User: These are the two sequences I am starting from.
Target, the DUF6869 domain-containing protein from Verrucomicrobiae: MDLPQPTVEELAASWLSGEDYTMSDGVFDAPEMAWQAILKIMQHALTDKQLALLAAGPLETLLAHHGVEFIDRIEAEAKRSPSFAHLLGGVWRREMDPALWQRVQTARGGKSW
Starting binder, a 63-residue minibinder: MRRLTIRESIRVLAFRLQNIGPDRPAERLLERAKDAYDDDADDAEIEYYLAELEAMLDRIEAQ

A model of the two together, with the target as the first chain:
């Protein structure tokens, strides 16, 4: 619906409402904004469905296409936030290089779900 | 209201199962859905496994 570029807050709100589960355009074109939106969304009390969709959609897509750029920040956030480390359990490897995937698995600390 | 993709649907049910705890029949259905997805099976086959899994989880959570 909205063709103008959203703010981080607008992107997060749209995702939380269920209008845009993937953030696909944001991740490909503006990965920094997608990263900030993921962090903003994590500030909310999320349902199980929302957590699963956040992992499978924006977070996995960000790692699959921009993982080298964001992996240091992914690791730092997983260390600071047990909830974020848990979220990483829902990320599938997809096309990630083995080295990147190993770092993701290490950062999550647990088993995948 | 947006419809979930098959990949997203699998992930939602995987998370529900994780929170419920171990259940071998549900785990097998999830594995079948994941394997079918990885093998590029028809959507109808994958959706069948997911529908069975969802019904099973709904029963468990209703207790």
């Amino acid at each position: 619906m909205d063709l103008p570029q959203p703010t981080v807050e607008e992107l997060a709100a749209s995702w939380l409402s269920g209008e845009d589960y993937t953030m696909s355009d944001g991740v490909f074109d503006a990965p920094e904004m997608a990263w900030q939106a993921i962090l903003k969304i994590m500030q909310h009390a999320l349902t199980d469905k929302q957590l699963a969709l956040l992992a499978a959609g924006p977070l996995e897509t960000l790692l699959a296409h921009h993982g080298v750029e964001f992996i240091d920040r992914i690791e730092a956030e997983a260390k600071r936030s047990p909830s974020f480390a848990h979220l990483l359990g829902g990320v599938w490897r997809r096309e990630m290089d083995p080295a990147l995937w190993q770092r993701v698995q290490t950062a999550r600390g647990g088993k995948s779900w | 209201m947006r419809r979930l993709t098959i990949r997203e649907s699998i992930r939602v049910l995987a998370f529900r199962l994780q929170n419920i705890g171990p259940d071998r029949p549900a785990e097998r259905l999830l594995e079948r859905a994941k394997d079918a997805y990885d093998d590029d099976a028809d959507d109808a086959e994958i959706e069948y496994y997911l529908a069975e899994l969802e019904a099973m989880l709904d029963r468990i959570e209703a207790q």
Where on the target does the binder sit?

Advisor: It sits on a surface built from helices and loops. Binder helix 1 does most of the touching. Its Val12 and Phe15 lie against a patch that includes target Leu51, Ala52 and Leu53, while Arg7 and Arg11 both form salt bridges with target Glu60. Gln18 packs on target Trp113, and Asn19 hydrogen-bonds to target Asp48. From binder helix 2, Lys34 and Tyr37 pack on target Trp92. No assay stands behind any of this: the structures and the effects on binding are all model predictions, and whether any of these designs really binds is unknown.

User: Phe15 is on helix 1, over the target's Leu51 and Ala52. Explain whether the Phe15Leu variant gains or loses affinity for the target compared with the parent sequence.

Advisor: It gains affinity, by prediction. Phe15 packs on target Asp48, Leu51, Ala52, His86 and Trp113; Leu15 keeps all of these except His86. A smaller, aliphatic side chain probably suits this largely nonpolar patch better than an aromatic ring. Leu15 joins the parent sequence.

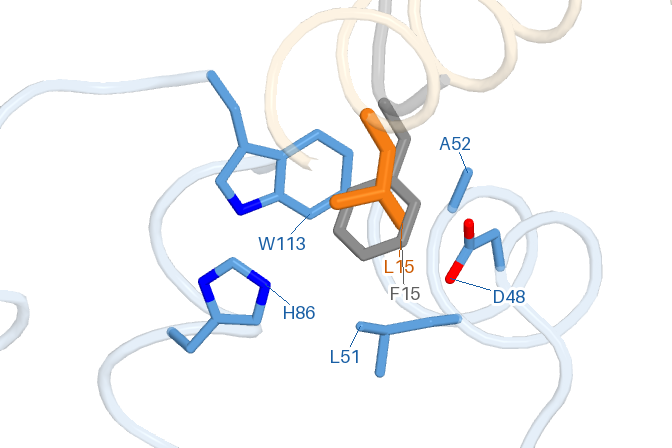
Close-up of Phe15Leu, with the old side chain in gray, the new one in orange and target residues Asp48, Leu51, Ala52, His86 and Trp113 in blue. Dashes in these pictures mark polar contacts in a single prediction; the text follows the consensus of the predictions, so the two can differ.

User: Is binding to the target enhanced by the Leu15Met variant?

Advisor: No, it is predicted to be diminished. Met15 still packs on target Asp48, Leu51 and Trp113 and reaches His86, but it loses Ala52. The longer, more flexible side chain seems to fit this patch less well than leucine. The parent sequence keeps Leu15.

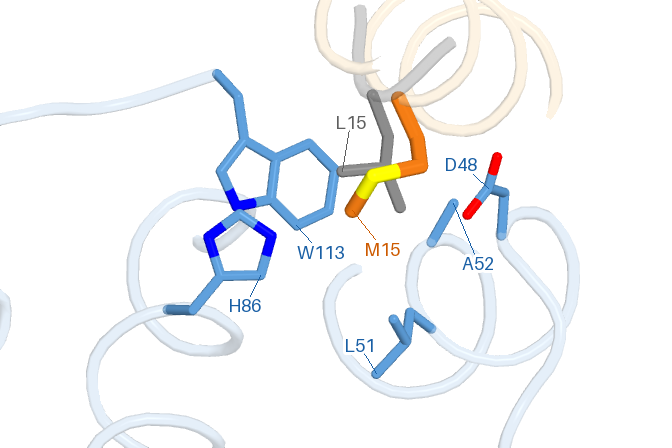
Close-up of Leu15Met with target residues Asp48, Leu51, Ala52, His86 and Trp113.

User: Ala14 is next door on helix 1, just within reach of the target's Trp113. Tell me whether the Ala14Ile variant gains or loses affinity for the target.

Advisor: It loses affinity, and the predicted loss is large. The model cannot place this variant on the target with confidence, so there are no new contacts to interpret. Isoleucine is much bulkier than alanine, and there may be no room for it. Ala14 stays.

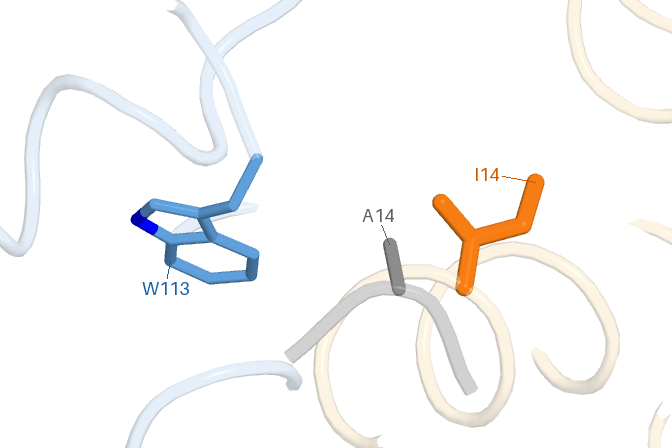
Close-up of Ala14Ile, with the variant laid onto the earlier design's pose, beside target Trp113.

User: Gln18 lies one turn further along helix 1, against target Trp113. Does the Gln18Met variant retain less affinity for the target than the parent sequence?

Advisor: No, it is predicted to hold more. Gln18 packs only on target Trp113, whereas Met18 packs on both Trp113 and Lys111. A nonpolar side chain is likely a better partner for the tryptophan than a polar amide. Met18 is carried forward.

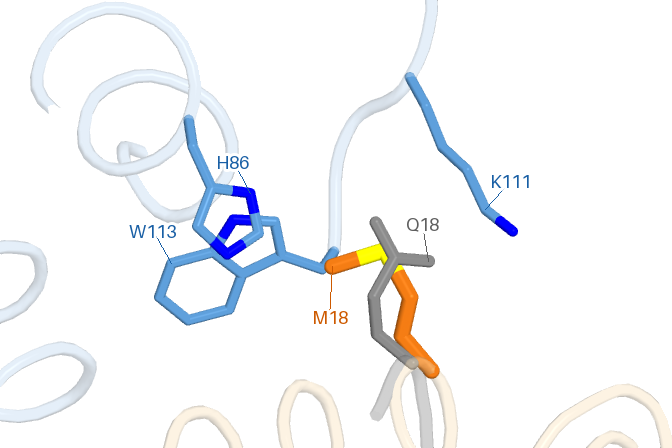
Close-up of Gln18Met with target residues His86, Lys111 and Trp113.

User: Back to position 15. Does Leu15Val strengthen or weaken the complex with the target?

Advisor: The prediction is that it weakens it. Val15 keeps target Asp48 and Trp113 but gives up Leu51 and Ala52. Binder Met1 picks up packing on target Lys49, which evidently does not compensate. Valine is probably too short to fill the space leucine occupies. The parent sequence is unchanged.

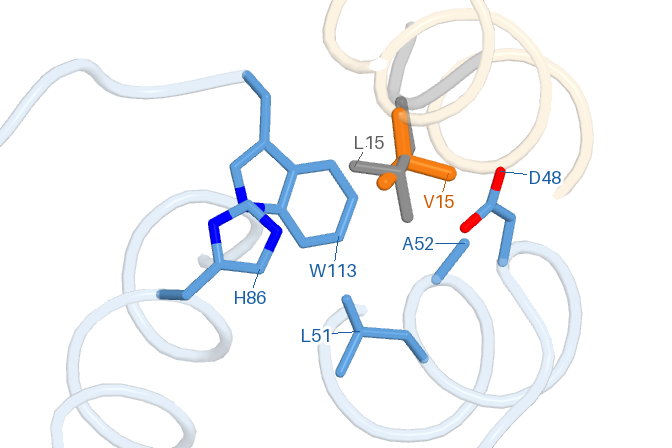
Close-up of Leu15Val with target residues Asp48, Leu51, Ala52, His86 and Trp113.

User: What about an aromatic residue at position 14? Explain whether the Ala14Phe variant gains or loses affinity for the target compared with the parent sequence.

Advisor: It loses affinity, again by a large predicted margin. As with isoleucine, the model gives no reliable placement, so the contacts cannot be compared. Size is the likely problem, since phenylalanine is far larger than the alanine it replaces. Ala14 remains.

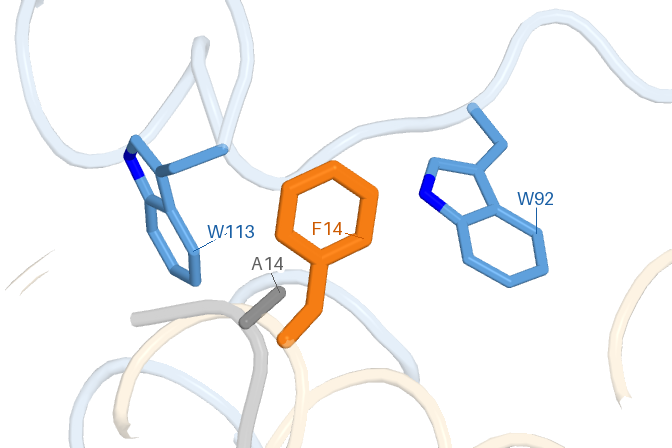
Close-up of Ala14Phe with target residues Trp92 and Trp113.

User: And a small polar one? Is binding to the target enhanced by the Ala14Ser variant?

Advisor: No, it is predicted to be essentially unaltered. Ala14 makes only slight contact with target Trp113; the Ser14 side chain hydrogen-bonds to that residue's backbone. Serine is nearly as small as alanine, which may be why it is tolerated, but the added bond brings no clear benefit. The parent sequence keeps Ala14.

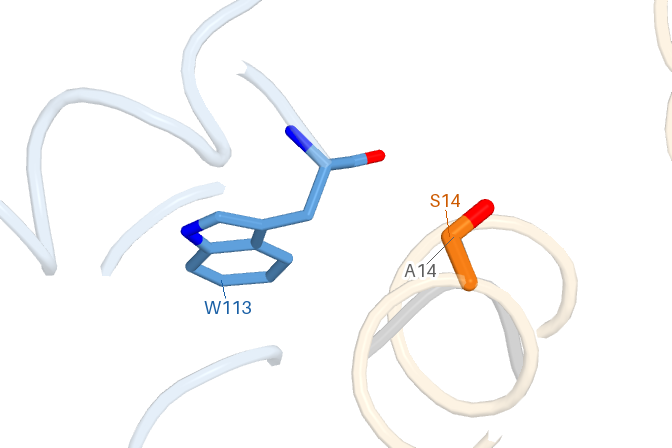
Close-up of Ala14Ser with target Trp113.

User: Glu8 is on helix 1, packed on target Leu53. Tell me whether the Glu8Phe variant gains or loses affinity for the target.

Advisor: It loses affinity, according to the model. Yet Phe8 touches more of the target than Glu8 does: it keeps Leu53 and adds Thr22, Ala56 and Gly57. Elsewhere, binder Met18 loses its packing on target Lys111. The contacts do not really explain the result; they show only that extra aromatic contact is not enough here. Glu8 stays.

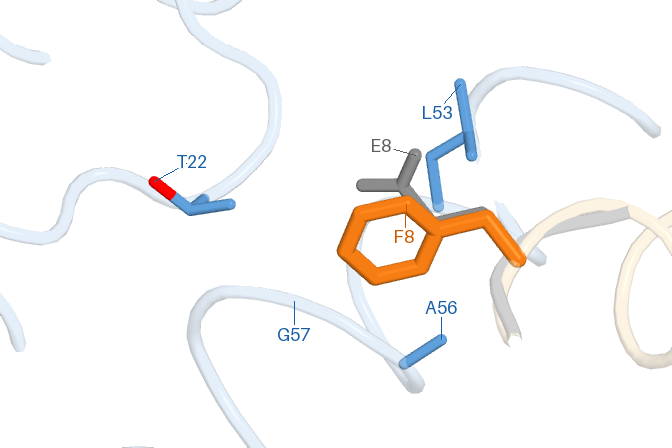
Close-up of Glu8Phe with target residues Thr22, Leu53, Ala56 and Gly57.

User: Does the Met18Tyr variant retain less affinity for the target than the parent sequence?

Advisor: No, it is predicted to hold much more. Met18 packs on target Lys111 and Trp113; Tyr18 keeps both and adds His86 and Ser112. Binder Arg11 also gains packing on target Gly90. A broad aromatic side chain plausibly suits a surface that offers a histidine and a tryptophan. Tyr18 enters the parent sequence.

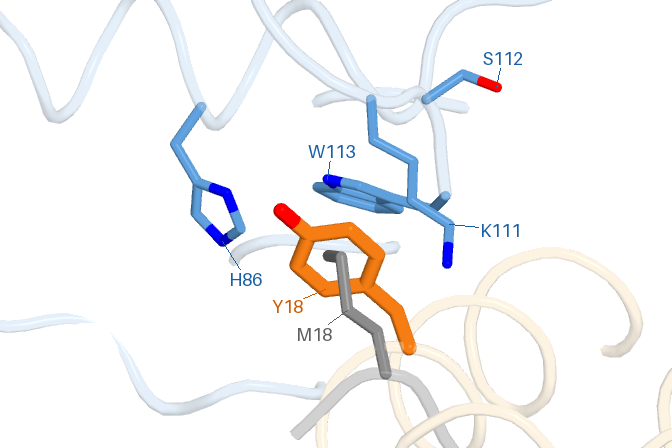
Close-up of Met18Tyr with target residues His86, Lys111, Ser112 and Trp113.

User: Arg2 is in the loop before helix 1, against target Tyr21. Does Arg2Gln strengthen or weaken the complex with the target?

Advisor: It weakens it, with a large predicted loss. Both Arg2 and Gln2 pack on target Tyr21, so the listed contacts do not account for the drop. What clearly changes is the charge: glutamine is neutral, and the positive charge may matter here. Arg2 is retained.

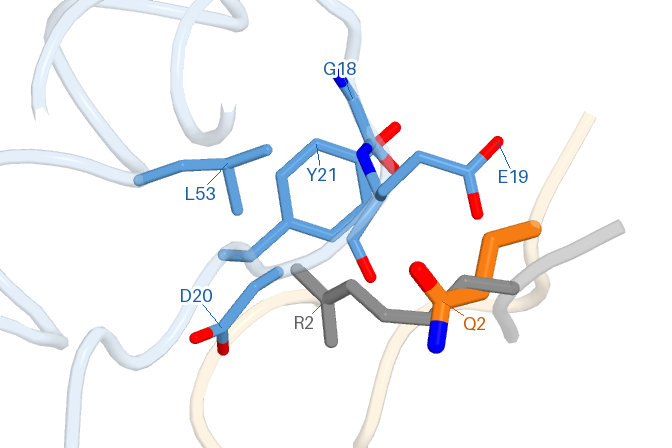
Close-up of Arg2Gln with target residues Gly18, Glu19, Asp20, Tyr21 and Leu53.

User: Arg11 is on helix 1, and it has a salt bridge with target Glu60. Explain whether the Arg11Ala variant gains or loses affinity for the target compared with the parent sequence.

Advisor: It gains affinity, by prediction. Arg11 packs on target Ala56, Gly90, Trp92 and Trp113, pairs with Glu60 and hydrogen-bonds to the backbone of Gly90. Ala11 packs only on Ala52. Its neighbors rearrange, though: binder Arg7 takes over the bond to the Gly90 backbone, and binder Tyr37 hydrogen-bonds to target Arg94. Some contacts go, including Val12 on Ala52 and Tyr18 on Ser112. Arg7 still pairs with Glu60, so the second arginine may be redundant. Ala11 is carried forward.

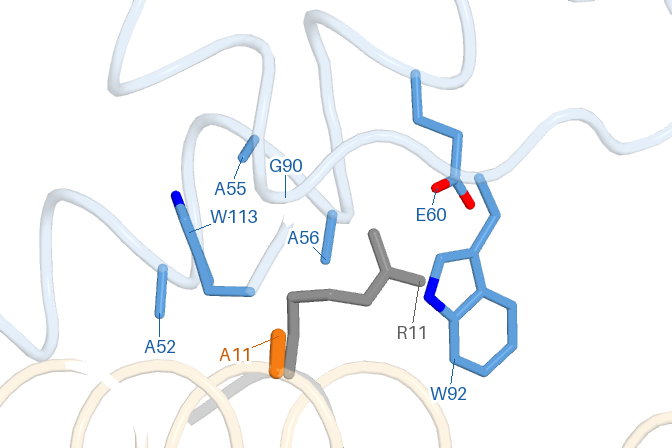
Close-up of Arg11Ala with target residues Ala52, Ala55, Ala56, Glu60, Gly90, Trp92 and Trp113.

User: Is binding to the target enhanced by the Leu15Asp variant?

Advisor: No, it is predicted to be greatly diminished. Leu15 packs on target Asp48, Leu51, Ala52 and Trp113, but the model finds no dependable placement for the Asp15 variant. A negative charge is a poor match for nonpolar neighbors and for the like-charged Asp48, which probably explains the loss. Leu15 stays.

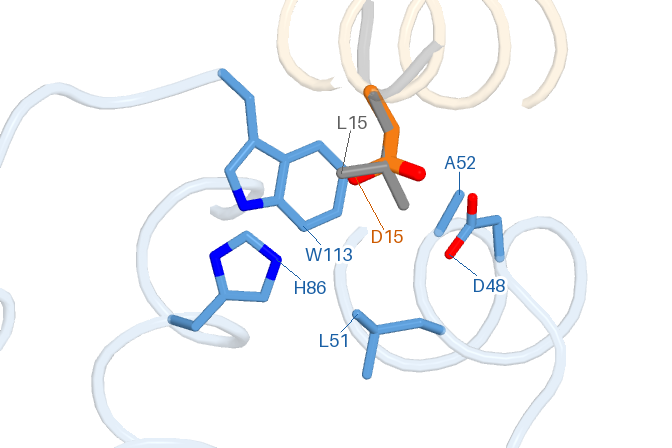
Close-up of Leu15Asp, with the variant laid onto the earlier design's pose, and target residues Asp48, Leu51, Ala52, His86 and Trp113.

User: Lys34 is on helix 2, over target Trp92. Tell me whether the Lys34Leu variant gains or loses affinity for the target.

Advisor: Neither; predicted affinity is about the same. The Lys34 side chain packs on target Trp92 and hydrogen-bonds to the backbone of Trp113. Leu34 keeps the packing and loses the bond. Leucine's nonpolar character may offset that loss against the tryptophan. The parent sequence keeps Lys34.

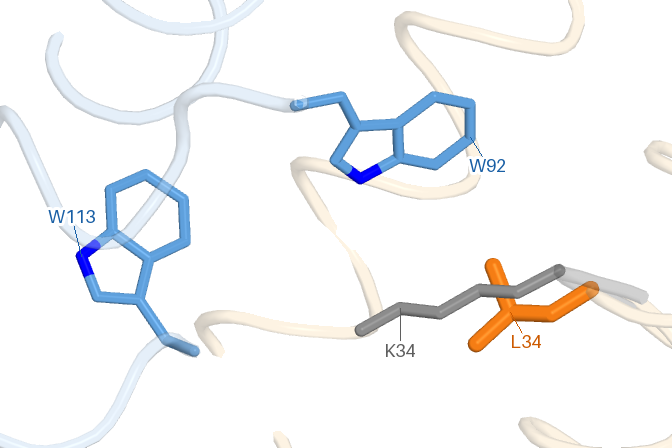
Close-up of Lys34Leu with target residues Trp92 and Trp113.

User: Glu27, also on helix 2, is at the edge near target Lys111. Does the Glu27Leu variant retain less affinity for the target than the parent sequence?

Advisor: No, it is predicted to retain about the same. Glu27 has only a marginal contact with target Lys111, and Leu27 has no lasting contact at all. Binder Tyr18 also loses its packing on Lys111. A residue this peripheral probably contributes little. Glu27 remains.

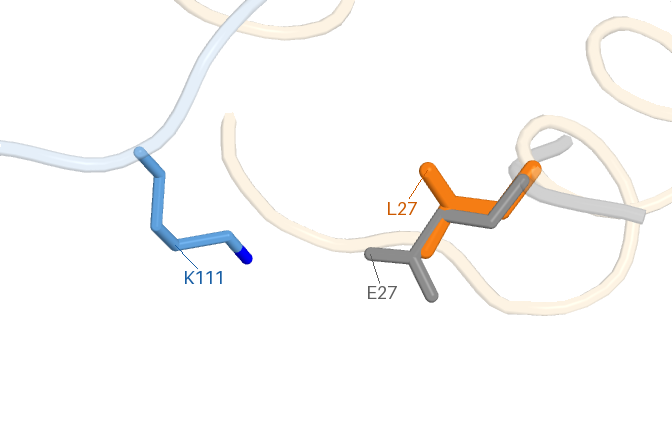
Close-up of Glu27Leu with target Lys111.

User: Does Tyr18Ser strengthen or weaken the complex with the target?

Advisor: It does neither, to any clear degree, in the model. Tyr18 packs on target His86, Lys111 and Trp113, whereas Ser18 only grazes Trp113. Binder Ala14 gains packing on Trp113, but the contacts do not explain why so much can be lost at so little cost. Tyrosine's large predicted advantage over methionine arose while Arg11 was present; this test has Ala11. The parent sequence keeps Tyr18.

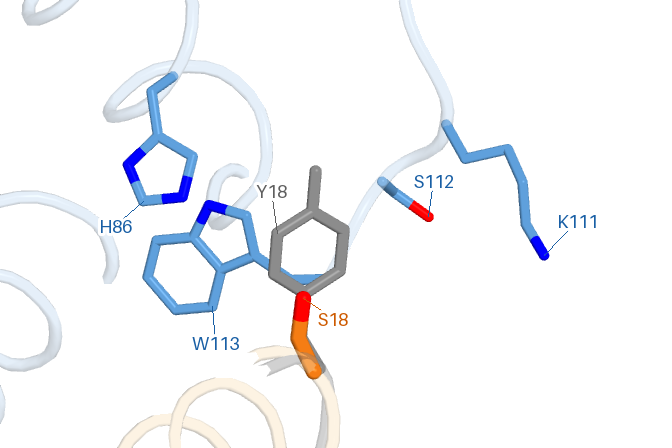
Close-up of Tyr18Ser with target residues His86, Lys111, Ser112 and Trp113.

User: Arg7 is on helix 1, between target Glu60 and Trp92. Explain whether the Arg7Glu variant gains or loses affinity for the target compared with the parent sequence.

Advisor: It loses affinity, with a large predicted drop. Arg7 packs on target Ala56 and Trp92, pairs with Glu60 and hydrogen-bonds to the backbone of Gly90, despite having the like-charged Arg94 close by. Glu7 forms a salt bridge with Arg94 but gives up all those favorable contacts and faces Glu60 with the same charge. Binder Ala14 gains packing on Trp113. The new salt bridge apparently cannot repay what is lost. Arg7 stays.

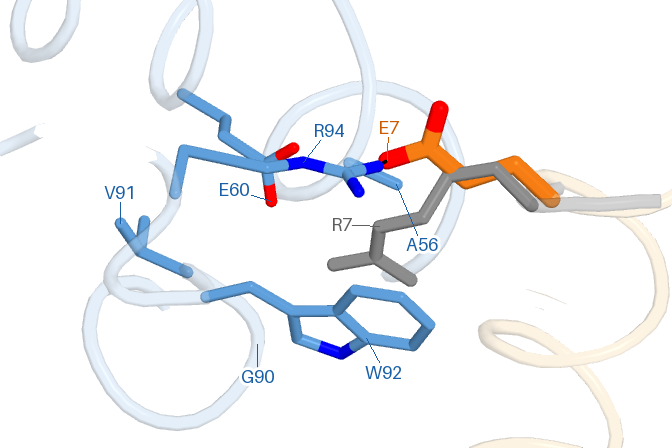
Close-up of Arg7Glu with target residues Ala56, Glu60, Gly90, Val91, Trp92 and Arg94.

User: And with no charge there at all? Is binding to the target enhanced by the Arg7Leu variant?

Advisor: No, it is predicted to be strongly diminished. Leu7 keeps only the packing on target Trp92; the Glu60 salt bridge, the Gly90 backbone bond and the Ala56 packing all go. Binder Tyr37 also loses its hydrogen bond to target Arg94. Nonpolar contact alone seems unable to replace arginine's charge and hydrogen bonding. The parent sequence is unchanged.

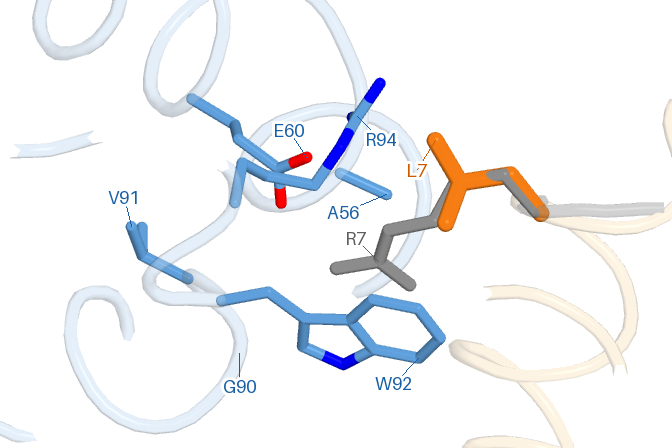
Close-up of Arg7Leu with target residues Ala56, Glu60, Gly90, Val91, Trp92 and Arg94.

User: Which sequence is the overall best, then, and how does it differ from the start?

Advisor: It is the parent sequence as it now stands, with Arg11Ala/Phe15Leu/Gln18Tyr relative to the start. Its predicted affinity is much higher than the starting design's, and the model is confident of its interface.
Best design: MRRLTIRESIAVLALRLYNIGPDRPAERLLERAKDAYDDDADDAEIEYYLAELEAMLDRIEAQ

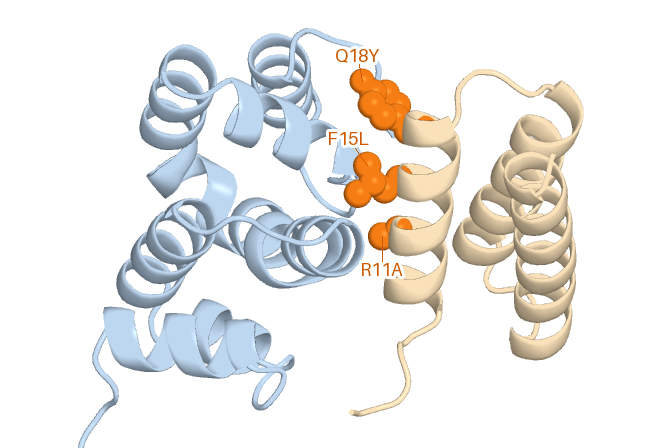
The whole complex of the best design, with the target in pale blue, the binder in pale orange and the side chains that differ from the start as orange spheres.

User: What does this target want from a binder?

Advisor: The predictions favor an arginine at position 7, which can pair with target Glu60 while packing on Trp92; neither glutamate nor leucine replaces it. Position 15 calls for a leucine over target Leu51 and Ala52: phenylalanine, methionine and valine are all predicted to be weaker, and aspartate is much worse. Position 14 should stay small, as alanine or serine, because isoleucine and phenylalanine are both predicted to be very costly.

Position 11 does better with alanine than with a second arginine, at least when Arg7 and Tyr18 are present. Position 18 is less settled. Methionine improves on glutamine, and tyrosine on methionine, while Arg11 is there, but with Ala11 serine does about as well as tyrosine. Arginine is favored over glutamine at position 2 and glutamate over phenylalanine at position 8, though the contacts explain neither preference. Positions 27 and 34 accept leucine with little predicted change.

Other contacts, such as binder Asn19 with target Asp48, Ile10 with Trp92 and Tyr37 with Trp92 and Arg94, belong to the modelled interface, but no replacement tests them. What to avoid, on these predictions, is bulk at position 14, negative charge at positions 7 and 15, and the assumption that more contact always means tighter binding.